Interviewer: What chemical problem does this site pose?

Designer: The target, a phage tail assembly chaperone from Pandoraea, presents aromatic and aliphatic side chains among charged ones, beside a loop with exposed backbone. A binder has to cover the greasy parts while satisfying the polar ones. All structures and outcomes here are computed predictions, untested by experiment.

Interviewer: The target sequence is: MPFIVALSPTYKFPVKFSVPDENGDAQEHDFMAVFKRCTVDEATEYGKGTTVDLARHVLVDWDGVYATKDAPLVFSDENVARLLSIPQAAAGVARAFWASFQEASAKN

The starting minibinder, of 85 residues, is: NKEKEVVLFMAYVIGAIYKKPEETKKFIKKIRKLLKKASKPEAAFLEYLLALLVGEGNFNAGKAIKELVKMTKEEREKFAKEILN

Predicted complex (target, then binder):
Amino acid sequence: MPFIVALSPTYKFPVKFSVPDENGDAQEHDFMAVFKRCTVDEATEYGKGTTVDLARHVLVDWDGVYATKDAPLVFSDENVARLLSIPQAAAGVARAFWASFQEASAKN
Amino acid sequence: NKEKEVVLFMAYVIGAIYKKPEETKKFIKKIRKLLKKASKPEAAFLEYLLALLVGEGNFNAGKAIKELVKMTKEEREKFAKEILN
């Protein structure tokens, strides 16, 4: 892969979370988020909001989210709201964002 | 600017926990134990961390940021070690 000095405006990062199934057993899920590459100022401002508010600011696309077993869930404002209405998914996106941001910002 | 330092601190701790998903239950137990004796700034962040780890989507970091700016950099570094070790 060629070295490209200018950073892309977005980047991919895995989101992982668990939800209980009908028997109460935690089922792990993941998908690939596409996050906005935030400055520290932007992350500070977005982080002052709720977990859902943060996710809505930074999540710009996804891969591997499904409406049904065989039907992808198209990235849209409506479907983002559907995803983020699941508390574990919203928290998962927020955790993934902060982890991805830490890697970009931790160059001391 | 202290808010930027705090956001970097938060990202560091959350990212470190994220890299060890098999230890999530241990971190939850540690956070609950730390909450029993946490200062007000520490408690504000620990409550946010706990919400993220148990999967509650209604918490916000604004209160935590506002409180964490009251700590010194050295105090935040010691606090991070308490959470992560």

What comes of histidine in place of Lys4 and aspartate in place of Asn60 in the binder?

Designer: Predicted affinity increases, and this mutant becomes the current lead. In the binder's first helix, His4 still rests against target Val40 but trades a salt bridge to target Asp41 for a hydrogen bond. In the binder's loop, Asp60 stays on target Gly49 while Asn58 takes over target Thr50. Either replacement could be responsible.

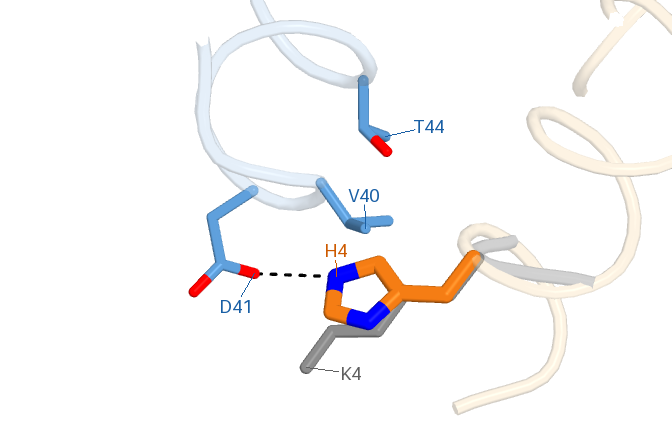
Histidine in place of Lys4 near target Val40 and Asp41, with the old side chain gray, the new orange and target residues blue. Throughout, dashed lines are the polar contacts of just the one model drawn; the discussion ignores those that don't recur across predictions.

Interviewer: And lysine in place of His4, with aspartate in place of Lys19?

Designer: It is predicted to bind worse than the current lead. The salt bridge to target Asp41 returns, but Asp19 puts negative charge where lysine grazed target Glu103, which may be unfavorable.

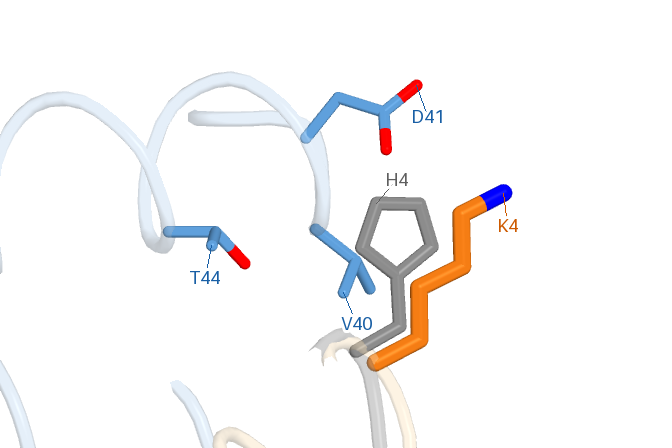
Lysine in place of His4, near target Val40 and Asp41.

Interviewer: Phenylalanine in place of Tyr18, and asparagine in place of Asp60?

Designer: Predicted binding is reduced. Lacking the hydroxyl, this first-helix ring loses its hydrogen bond to the backbone of target Pro14, and it leaves target Arg95 and Ala96. Asn60 keeps the same contact, so I suspect position 18.

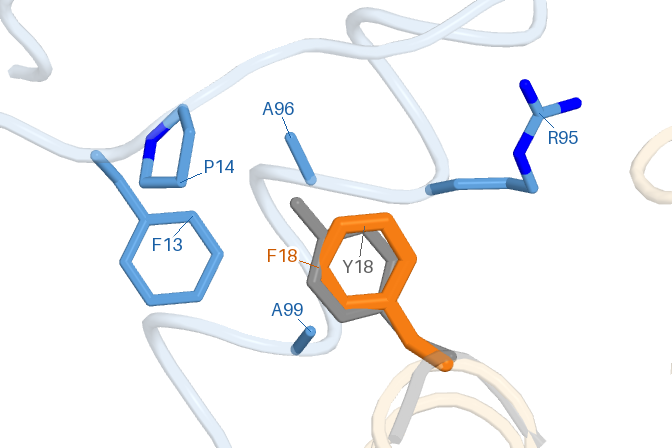
Phenylalanine in place of Tyr18, near target Phe13, Pro14 and Arg95.

Interviewer: What about glutamate in place of His4 and tyrosine in place of Phe59?

Designer: Predicted affinity decreases sharply. Glu4 sits close to target Asp41, where like charges probably repel. Loop residue Tyr59 also retains only part of the hydrogen bonding to target Thr51.

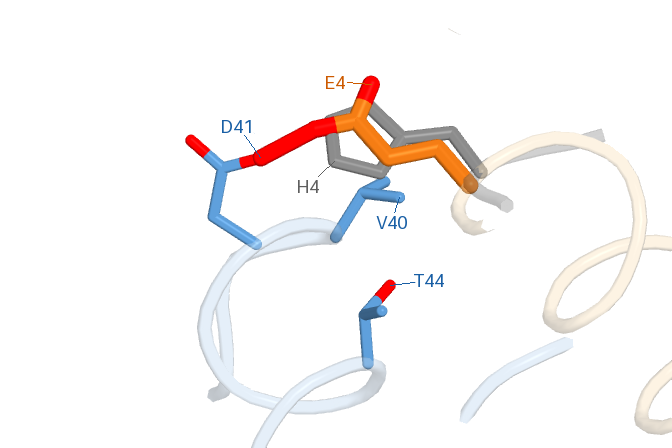
Glutamate in place of His4, near target Val40 and Asp41.

Interviewer: Glutamine in place of His4, with isoleucine in place of Tyr12?

Designer: That mutant is inferior by the score. Gln4 preserves histidine's contacts and Ile12 settles against target Gln102, so the contacts leave the decline unexplained.

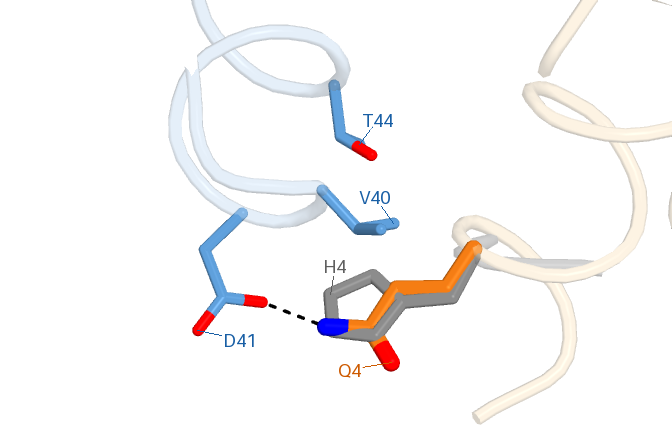
Glutamine in place of His4, near target Val40 and Asp41.

Interviewer: Threonine in place of Leu8, and leucine in place of Lys19?

Designer: It is predicted to bind worse. Small, polar Thr8 gives up leucine's light contact with the hydrophobic target residues Val40 and Phe101. Farther along the first helix, Leu19 finds no lasting partner, and Tyr18 slips off target Arg95.

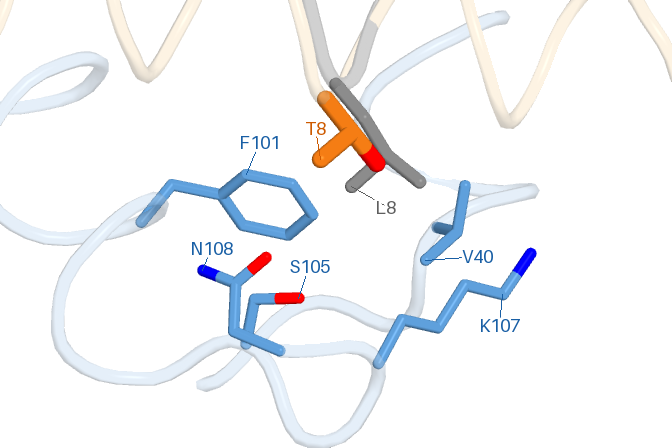
Threonine in place of Leu8, with target Val40, Phe101 and Lys107.

Interviewer: How about alanine in place of Glu3 and histidine in place of Ala11?

Designer: Predicted binding is greatly reduced. Ala3 loses the salt bridge to target Lys48 and the contact with target Thr44. His11 lies against target Trp98 and Phe101, where a larger polar group may fit poorly.

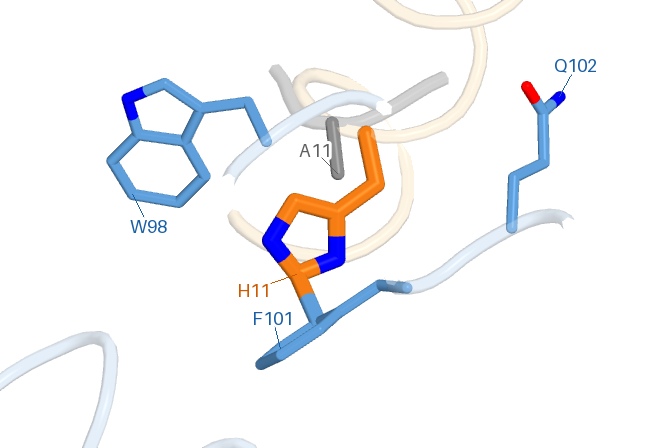
Histidine in place of Ala11, near target Trp98, Phe101 and Gln102.

Interviewer: Tryptophan in place of Leu8, and glycine in place of Asn58?

Designer: This mutant is superior by the score, and both replacements join the current lead. Trp8 lies against target Val40, Phe101 and Ser105, which leucine only brushed, and reaches target Asn108. Binder Met10 also meets target Trp98. Gly58 surrenders a hydrogen bond to target Thr50, so the large ring is the likelier source of the gain.

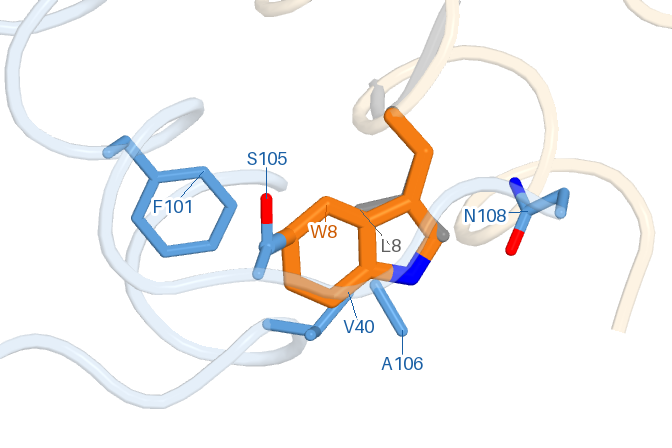
Tryptophan in place of Leu8, near target Val40, Phe101 and Ser105.

Interviewer: Proline in place of Gly15, with methionine in place of Phe59?

Designer: It is predicted to bind far worse. The complex is too uncertain for its contacts to be read. Proline lacks an amide hydrogen and may disrupt the first helix, though Met59 could contribute.

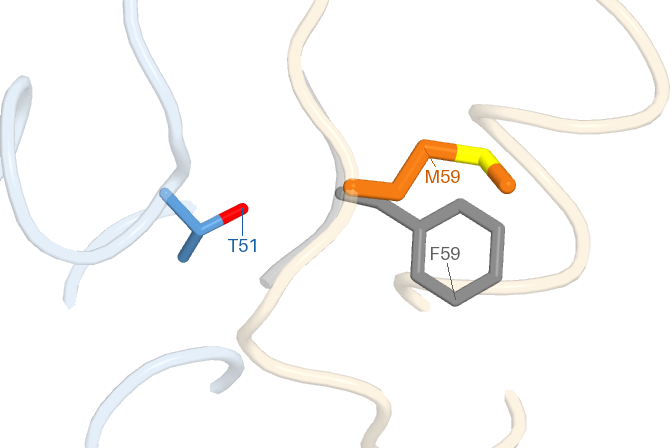
Methionine in place of Phe59, with target Thr51.

Interviewer: Tyrosine in place of Phe59, and valine in place of Ala61?

Designer: Predicted affinity decreases steeply. Tyr59 keeps the bonds to target Thr51, but Val61, in the fourth helix, shifts its backbone pairing from target Gly47 to Gly49, and Asp60 loses its hold on the target loop. Branched valine may sit awkwardly, although both mutants carrying Tyr59 fare badly.

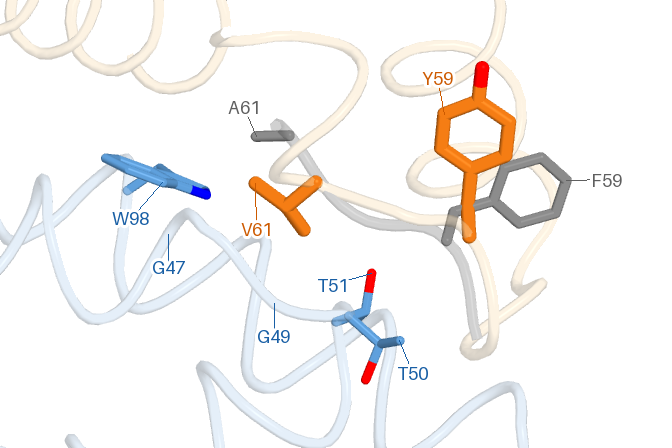
Valine in place of Ala61 and tyrosine in place of Phe59, near target Gly47, Gly49 and Thr51.

Interviewer: What of lysine in place of Glu3 and tyrosine in place of Leu53?

Designer: By the score, it is far inferior. Lys3 abandons target Lys48 for target Asp41, while His4 loses its bond to that aspartate and Trp8 leaves target Val40. The reversed charge may displace the helix, outweighing Tyr53's closer contact with target Arg95.

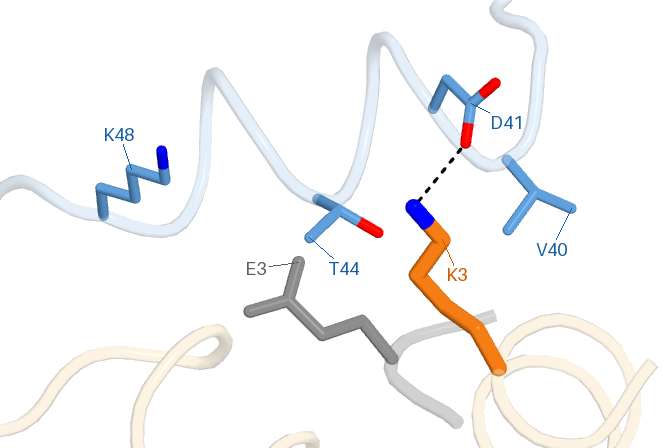
Lysine in place of Glu3, with target Asp41 and Lys48.

Interviewer: Isoleucine in place of both Leu52 and Lys73?

Designer: Predicted binding is much reduced, and the contacts do not say why. Ile52, in the third helix, holds target Arg95 as leucine did, while position 73, in the fifth, stays off the target.

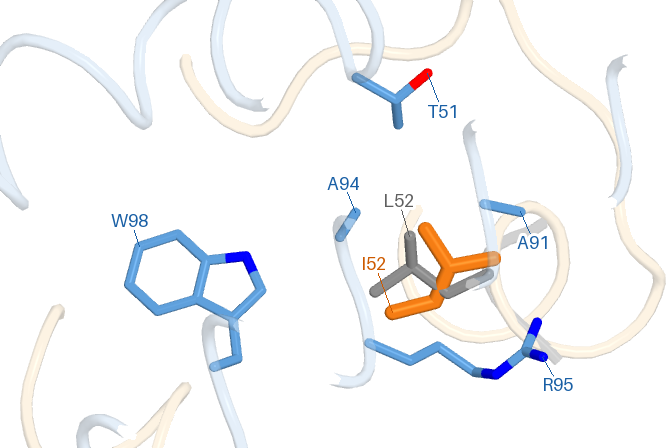
Isoleucine in place of Leu52, near target Arg95 and Trp98.

Interviewer: Glycine in place of Tyr48, with arginine in place of Glu77?

Designer: That is predicted to bind much worse. Gly48 loses the hydrogen bond to target Trp98, and the binder's loop loosens from target Gly49, Thr50 and Thr51. Arg77 has no stable target partner. Flexible glycine may weaken the third helix.

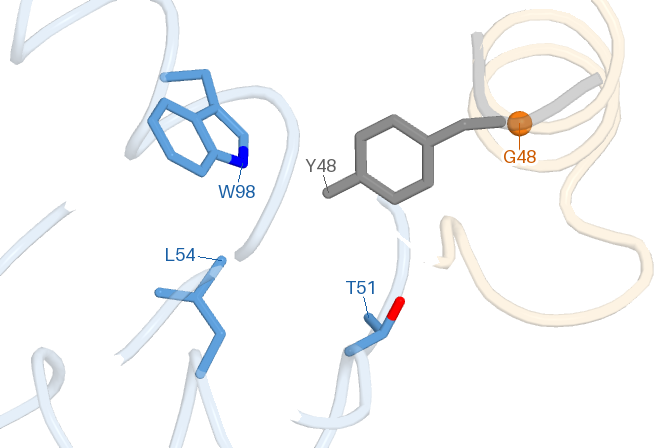
Glycine in place of Tyr48, with target Thr51, Leu54 and Trp98.

Interviewer: Tyrosine in place of Glu3, and glycine in place of Lys19?

Designer: There is a large decrease in predicted affinity. Tyr3 still touches target Thr44 but has no charge to pair with target Lys48. Gly19 loses a glancing contact with target Glu103 and may destabilize its helix.

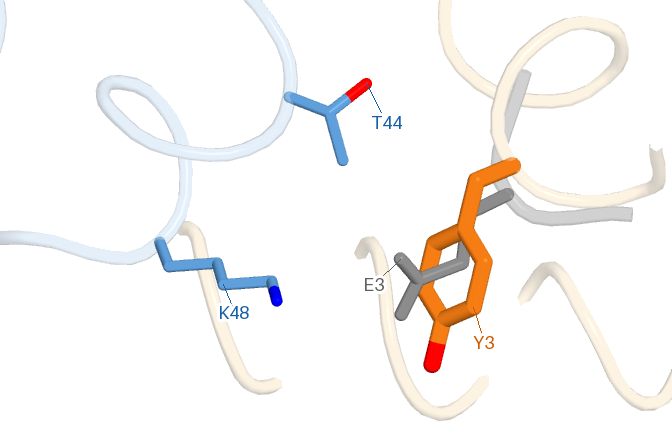
Tyrosine in place of Glu3, near target Thr44 and Lys48.

Interviewer: Tryptophan in place of Tyr18, and glutamate in place of Asp60?

Designer: Predicted binding is improved, making this the current lead. Trp18 forfeits the hydrogen bond but spreads across target Phe13, Pro14, Lys16, Arg95 and Ala99, coverage that may compensate as phenylalanine could not. Lys19 gains a salt bridge to target Glu103. Glu60 keeps aspartate's contacts, while the backbones of Ala61 and Gly62 now pair with target Gly49 and Lys48. The credit cannot be divided.

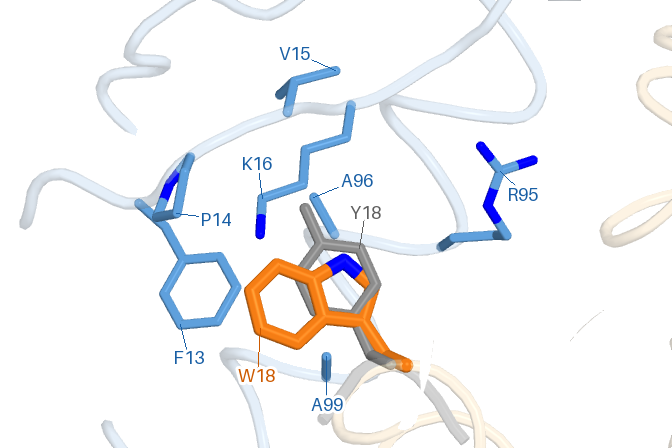
Tryptophan in place of Tyr18, near target Phe13, Pro14, Lys16 and Arg95.

Interviewer: And isoleucine in place of both Trp8 and Leu52?

Designer: The mutant is inferior by the score. Ile8 no longer reaches target Val40, Phe101 or Ser105, and Met10 and Lys19 lose their target partners. Ile52 retains its contacts but, given its earlier showing, may share the blame.

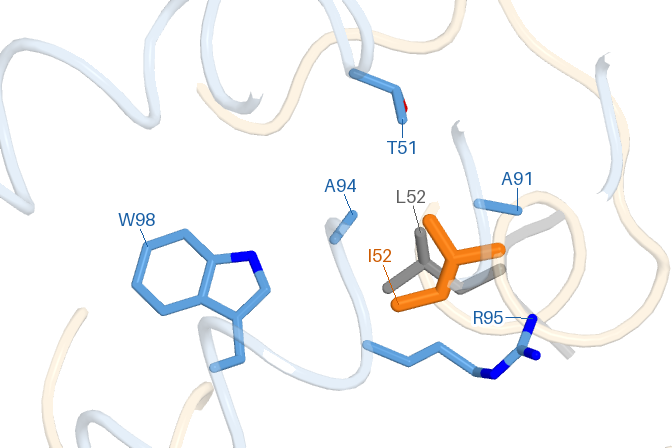
Isoleucine in place of Leu52, with target Ala91, Ala94 and Arg95.

Interviewer: Glutamine in place of Ala11, with isoleucine in place of Gly58?

Designer: Predicted affinity decreases greatly. Gln11 adds contact with target Trp98 and Phe101 and bonds to the backbone of target Gln102, yet Phe59 loses its backbone pairing with target Thr51. Isoleucine may distort the loop, or glutamine may crowd the interface.

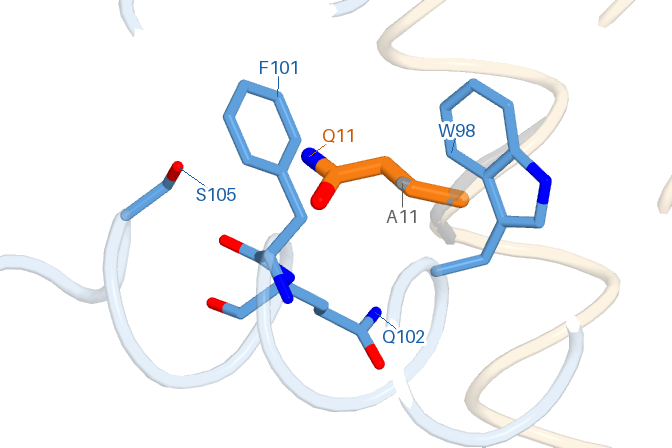
Glutamine in place of Ala11, near target Trp98, Phe101 and Gln102.

Interviewer: Alanine in place of Tyr48, and methionine in place of Ala61?

Designer: Predicted binding is essentially unchanged, so the current lead stays. Ala48 loses the bond to target Trp98, Met61 keeps the backbone pairing with target Gly49, and Tyr12 meets target Gln102. Unless something compensates, that bond is dispensable, suggesting the Gly48 mutant suffers for another reason.

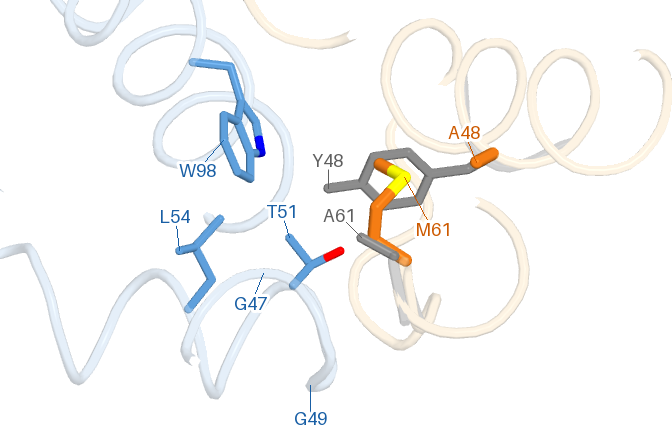
Methionine in place of Ala61 and alanine in place of Tyr48, with target Gly49 and Trp98.

Interviewer: Which design comes out on top?

Designer: The one carrying His4, Trp8, Trp18, Gly58 and Glu60. It is predicted to bind far better than the start, with a confidently modelled interface. Its sequence is: NKEHEVVWFMAYVIGAIWKKPEETKKFIKKIRKLLKKASKPEAAFLEYLLALLVGEGGFEAGKAIKELVKMTKEEREKFAKEILN

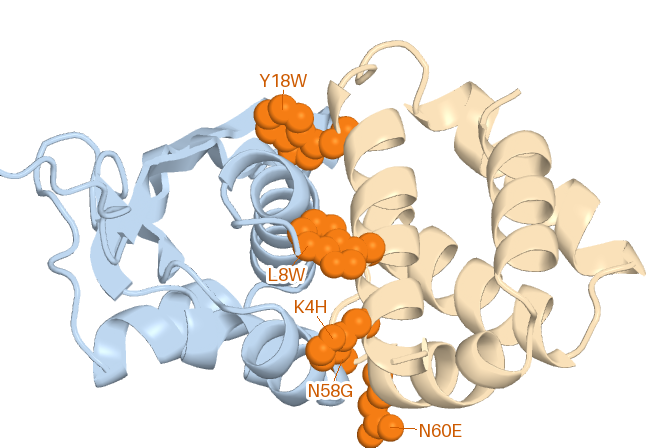
The final complex, with the target pale blue, the binder pale orange and side chains that differ from the start as orange spheres.

Interviewer: So what does this target want from a binder?

Designer: The replacements come in pairs, so single-position preferences are inferences. The predictions favor a helix with large aromatics at position 8, over target Val40 and Phe101, and at 18, between target Phe13 and Arg95. Hydrophobic Val7, Met10 and Ile14 cover target Trp98, and position 11 stays small. Around that core they favor an acid at 3 for target Lys48, histidine at 4 for target Asp41 and lysine at 19 for target Glu103. Leu52 holds target Arg95, and the backbone of binder residues 59 to 62 pairs with target Lys48, Gly49 and Thr51.

They disfavor an acid facing target Asp41, losing the charge at 3, tyrosine at 59, isoleucine at 52, new proline or glycine within the contacting helices, and replacements that pull the binder's loop off the target's backbone.